# Minibinder design against phosphoribosylaminoimidazole synthetase

The target was phosphoribosylaminoimidazole synthetase from Bacillales, possibly a single domain of it.

Target sequence: MKVRCITDDGYLFSPRKVREGYNQKTTYNGIEVNRDYNVYGILFYEDGLRYLLFDDYETPYWYPAELFEVIENKIPETWYYKFYGYDEEGISAIWGYDELVHSEKHFDGLSEQEPEEIELFLKIKKEMYN

Starting binder: GKRRIIYEFYAESGDLQKVEITIFLKSKMVFVDLYENGYKLSDARAKSSSSSEEDFEKTAEEVIKEVFKKASQ

Structure prediction before any mutation:
């Protein structure tokens, strides 16, 4: 799955997303309008989708889906899916490679910038769309 | 390990601004998030050249400048 950045701010956020604490003036400096990004995972967080990208800072980072247009909609056949239900932590579902979906250590370690989990992501990145 | 540093201040407009700095000690990543009245305005990040306190502080200052520069555009 590949997406094209159509905006680097929150201008397209829905009223519902604004009620969750998002701002239509927020700027996302790790992406650039008209640049294409491969998607390494999809997260349903609160009331919206987020894409796991390898961004212009060279970091795996979760971006709101509203910032992008889908230009290749095929999801890798090797992905898994998990539904968590709706709870107070706001994560309802995840799609992605095995470790992203099944390893809390890996999922949390990406957000915590743990070096071994970043290295695992980089290895998987090389294999996923090559 | 991570370390978080928070600066809160009122702008001349009366808006409450918050700069949240997160330093990831193992990866040497420095994340900066800028909020205004509880809403995120901008973020930026960079990697420090070393694990020293001095280099983390230098990196944080550079990323803070970038965050405010981008927010003013």

All structures and binding effects here were predictions, with no measurements behind them.

## 1. F24E

F24E was expected to be a much weaker binder than the starting design, which remained the parent sequence. In the binder's second strand, F24 had rested against target E112 and Q113, but with glutamate the complex could not be modelled reliably. Losing the ring and placing a negative charge near E112 probably both hurt.

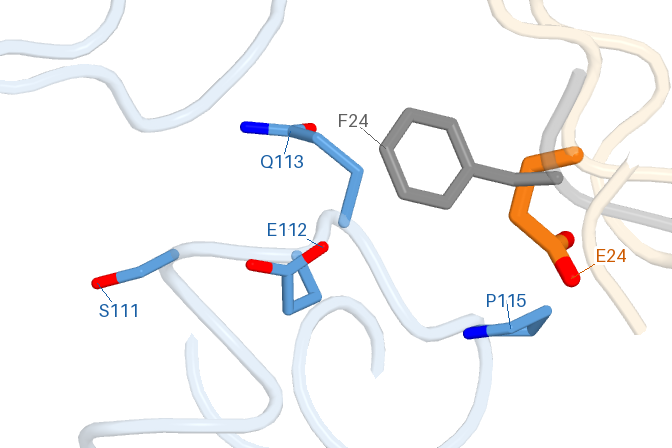
F24E near target E112 and Q113, with the old side chain gray, the new one orange and target residues blue. In every panel, a dashed line is a polar contact in that particular model; the discussion ignores those that don't recur across predictions.

## 2. L25P, K40Y, D43E

Together, L25P, K40Y and D43E gave what was expected to be a stronger binder, and this became the parent sequence. Binder loop position 25 made no lasting target contact either way. In the fourth strand, Y40 kept lysine's packing and backbone hydrogen bond with target T26 and added a backbone bond to N23.

Binder E43 retained aspartate's backbone bond to target N29 and gained a main-chain bond with T27. It also lay against Y28 and Y61 and hydrogen-bonded to Y61. Glutamate's extra methylene plausibly supplied the reach, although the three mutations shared the credit.

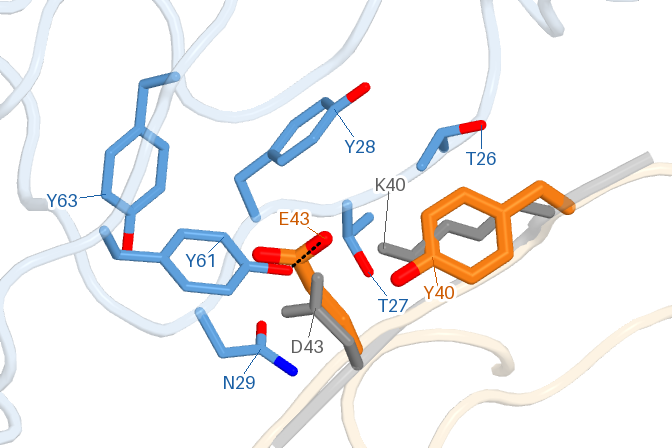
D43E and K40Y with target T26, T27, Y28, N29 and Y61.

## 3. K26G, S27H, Y40F

The variant carrying K26G, S27H and Y40F was expected to bind far more weakly and was dropped. Binder loop residue K26 had formed a salt bridge with target E114 and touched P115, while S27 had hydrogen-bonded to the Q113 backbone. No dependable complex emerged. Glycine removed the charge, histidine may have crowded Q113, and phenylalanine removed a hydroxyl near T26, but their effects could not be separated.

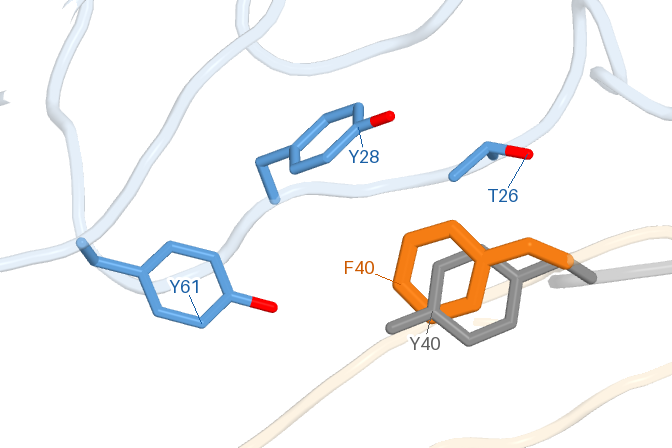
Y40F beside target T26, Y28 and Y61.

## 4. S13N, Y40F, S42N

A weaker binder was expected from S13N, Y40F and S42N, so the parent sequence stood. Binder loop position 13 had no consistent target contact before or after. F40 kept its hold on target T26 and touched Y28, but lost the backbone bond to N23. Farther along the fourth strand, S42 had hydrogen-bonded to target T27 and N29, whereas asparagine bonded only to T27.

Binder E43 also lost its bonds to target T27 and Y61. New contacts, including a salt bridge from binder E36 to target K25, apparently did not compensate.

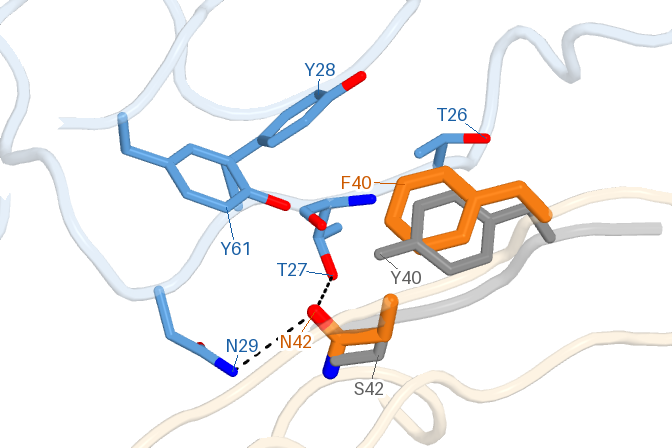
Y40F and S42N with target T26, T27, Y28 and N29.

## 5. E43T

With E43T alone, the design was expected to be a weaker binder, and glutamate was retained. Threonine preserved only the backbone bond to target N29, giving up the contacts with T27, Y28 and Y61. Binder Y40 also lost its bond to target N23. The short, branched side chain probably could not reach the two target tyrosines.

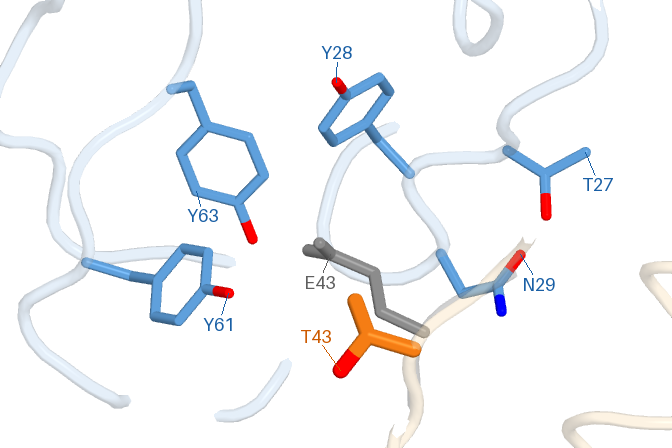
E43T near target T27, Y28, N29 and Y61.

## 6. K2R, F24G, V67Y

Combining K2R, F24G and V67Y left a design expected to be a much weaker binder, and it was discarded. Binder K2, in the N-terminal loop, had formed a salt bridge with target E112, and V67, in the helix, had only grazed target N29. The new complex was too uncertain to interpret. Arginine conserved the charge, so stripping the F24 ring from E112 and Q113 was a likelier cause, though the bulk of Y67 may have contributed.

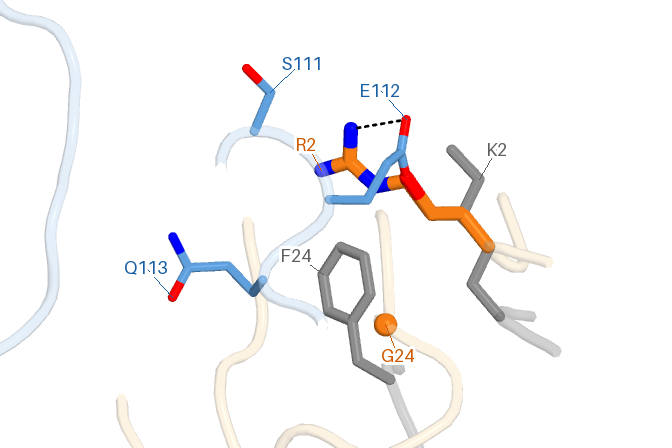
K2R and F24G beside target S111, E112 and Q113.

## 7. E43K, A44Y, R45M

E43K, A44Y and R45M, all in the fourth strand, were together expected to weaken binding greatly and were not kept. Binder R45 had formed a salt bridge with target D55, lain against Y57, T59 and Y61, and hydrogen-bonded to T59 and Y63. Methionine lacked the charge and hydrogen-bond donors for this role. The variant also reversed the charge near target Y61 and added bulk where A44 had brushed N29 and Y57. Without a trustworthy binding arrangement, no single cause could be identified.

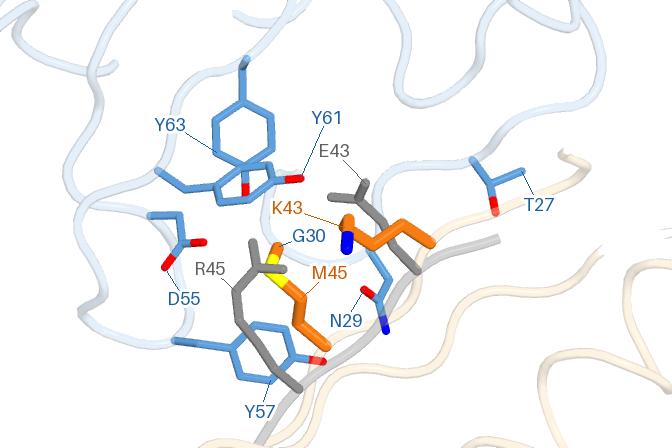
R45M and E43K with target N29, D55, Y57, Y61 and Y63.

## 8. M29T, R45Q, K70T

For M29T, R45Q and K70T, the expectation was a far weaker binder, leaving the parent sequence unchanged. Binder M29, in the third strand, had touched target T59 and Q113, and K70, in the helix, had leaned on target N29. The variant found no convincing placement. Both threonines shortened contacting side chains, and neutral Q45 could not form a salt bridge with target D55, so several losses may have added up.

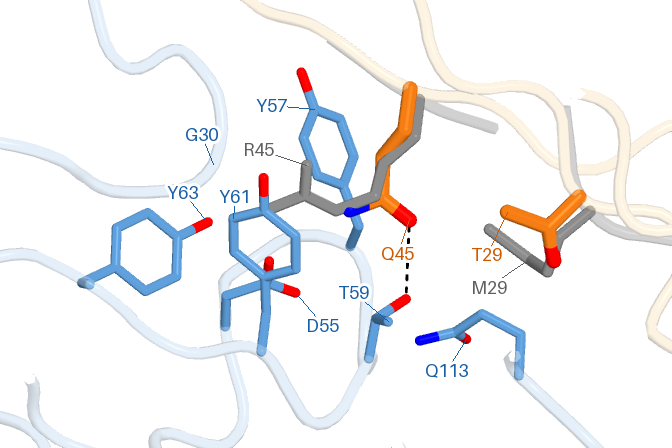
R45Q and M29T near target D55, T59, Y61 and Q113.

## 9. K2R, E43T, R45K

The set K2R, E43T and R45K was expected to yield a much weaker binder and was rejected. Its position on the target was unresolved, even though the positive charges facing E112 and D55 were conserved. E43T alone had cost less, implicating R45K, K2R or the combination. Lysine may have been a poor substitute for arginine's flat guanidinium group, which can donate several hydrogen bonds beside aromatic rings.

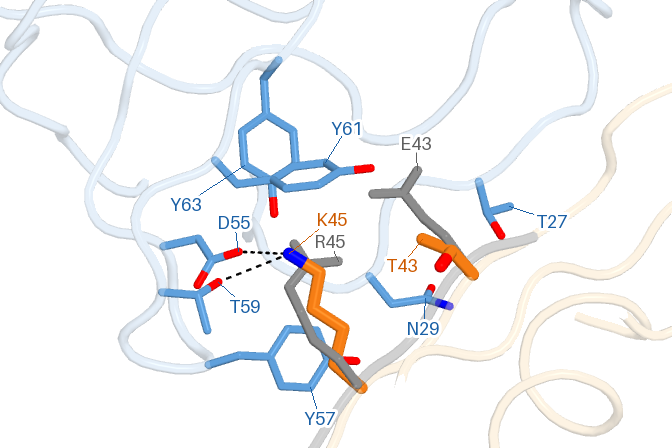
R45K and E43T with target D55, Y57, Y61 and Y63.

## 10. E66M

E66M was expected to make a far weaker binder and was not adopted. From the binder's helix, E66 had hydrogen-bonded to target Y57, while methionine made no persistent contact. Binder Y40 also lost its bond to target N23, and E43 its bonds to T27 and Y61. These wider changes suggested that the fourth strand had shifted, which might explain so large a penalty.

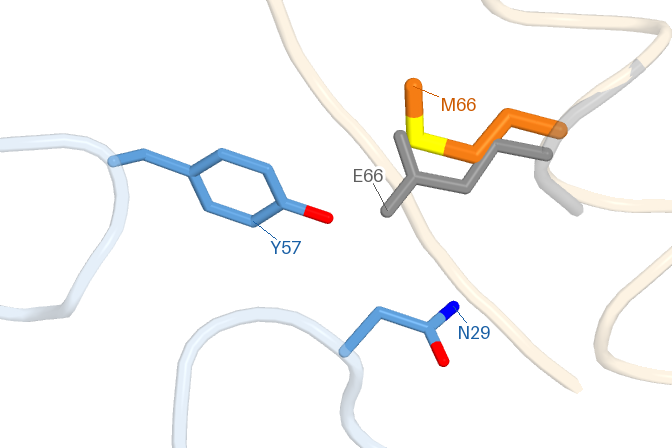
E66M beside target N29 and Y57.

## 11. F24N

A much weaker binder was expected with F24N, so phenylalanine stayed. The contacts with target E112 and Q113 gave way to a complex that could not be predicted with confidence. Since asparagine is neutral, charge repulsion could not account for every loss at this position. Glutamate, glycine and asparagine all lacked the broad nonpolar face of F24.

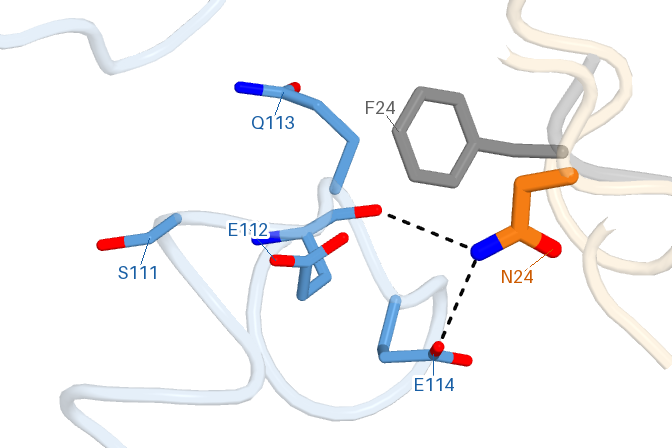
F24N near target E112, Q113 and E114.

## 12. A44G

A44G was expected to be a stronger binder and became the new parent sequence. Alanine, in the fourth strand, had made marginal contact with target N29 and Y57, and glycine just brushed Y57. The contacts did not explain the gain, though removing the methyl group may have helped binder E43 and R45 settle.

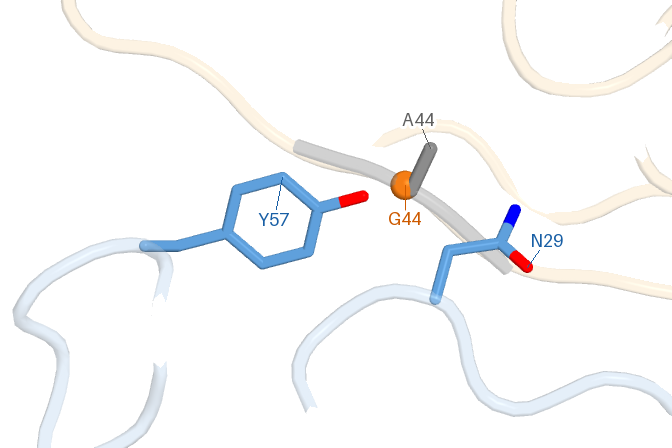
A44G with target N29 and Y57.

## 13. S27I

Introducing S27I gave a design expected to be a much weaker binder, and serine was kept. Binder S27 had nestled against target Q113 and hydrogen-bonded to its backbone, whereas the variant had no reliable docked structure. Isoleucine could not make that side-chain bond and, like histidine earlier, was probably too large.

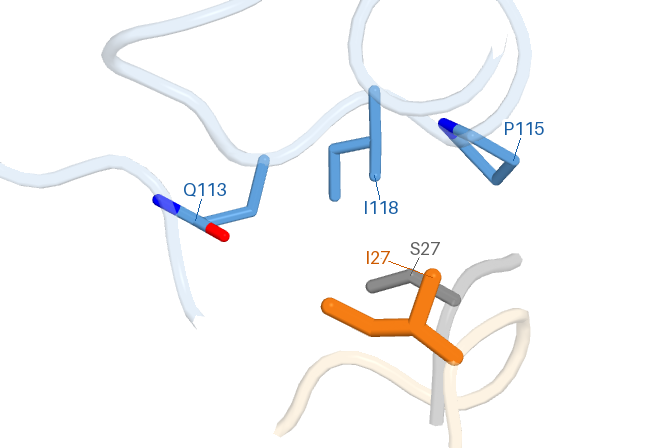
S27I beside target Q113, P115 and I118.

## 14. E43D

The reversion E43D was expected to produce a weaker binder and was not carried forward. Aspartate kept the backbone bond to target N29 and added a bond to that residue's main chain, but lost the packing against Y28 and Y61 and the hydrogen bond to Y61. Binder Y40 gained contact with target Y28 but lost its bond to N23. With charge unchanged, the result pointed to side-chain length, as threonine had.

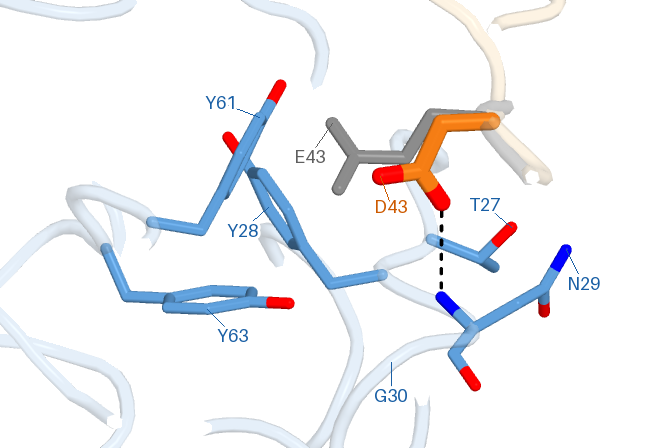
E43D near target Y28, N29 and Y61.

## 15. S42Y

With S42Y, a far weaker binder was expected, and the parent sequence was retained. Binder S42 had hydrogen-bonded to target T27 and N29, but the tyrosine variant could not be placed with any certainty. Its ring probably did not fit where the fourth strand ran close to this target loop.

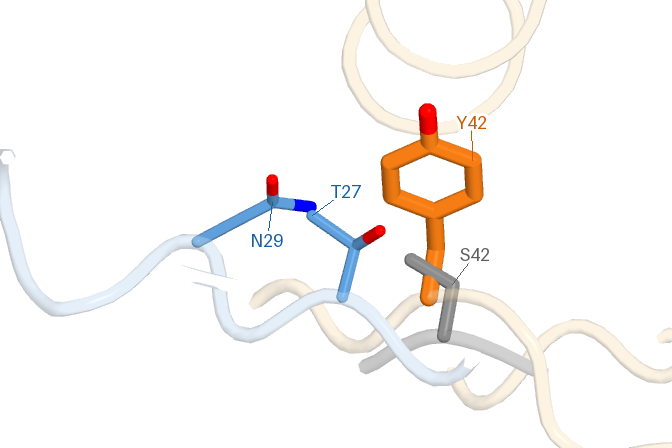
S42Y with target T27 and N29.

## 16. Q17Y

Q17Y was expected to give a stronger binder and was kept. Neither glutamine nor tyrosine at this position in the second strand made a sustained target contact, so the interface offered no explanation. Tyrosine's preference for strands may have steadied the binder's fold.

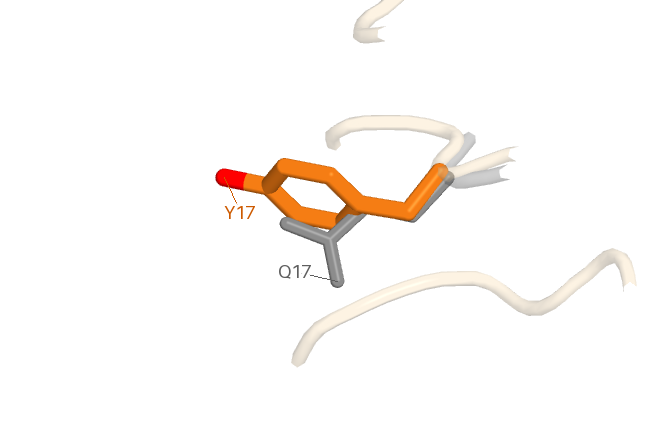
Q17Y, with no target residue close enough to be drawn.

## Final design and target preferences

The best design carried Q17Y, L25P, K40Y, D43E and A44G. It was expected to be a much stronger binder than the starting design, and its interface was predicted with confidence.

Final binder: GKRRIIYEFYAESGDLYKVEITIFPKSKMVFVDLYENGYYLSEGRAKSSSSSEEDFEKTAEEVIKEVFKKASQ

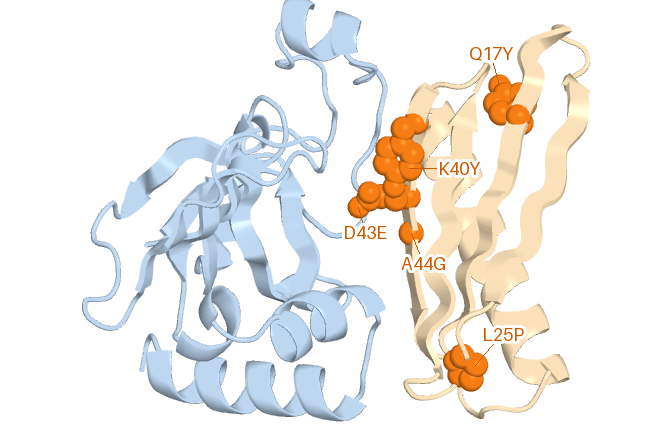
The final complex, with the target pale blue, the binder pale orange and side chains differing from the start as orange spheres.

The predictions favored a fourth binder strand lying close along the target loop from N23 to N29, held partly by backbone hydrogen bonds. This suited a small polar S42, a glutamate at 43 long enough to reach target Y28 and Y61, and glycine at 44. Binder R45 linked target D55 with the nearby tyrosines, although it and Y40 were only changed alongside other residues.

Around target E112 to P115, the predictions favored an aromatic F24 and a small hydrogen-bonding S27 on the binder, with K2 and K26 pairing with the target's glutamates. Glutamate was also preferred to methionine at binder position 66, although its bond to target Y57 was absent from the final model.

The changes to avoid, by these predictions, were polar replacements for binder F24, bulk at 27 or 42, shorter side chains at 43 and, less certainly, any replacement of R45.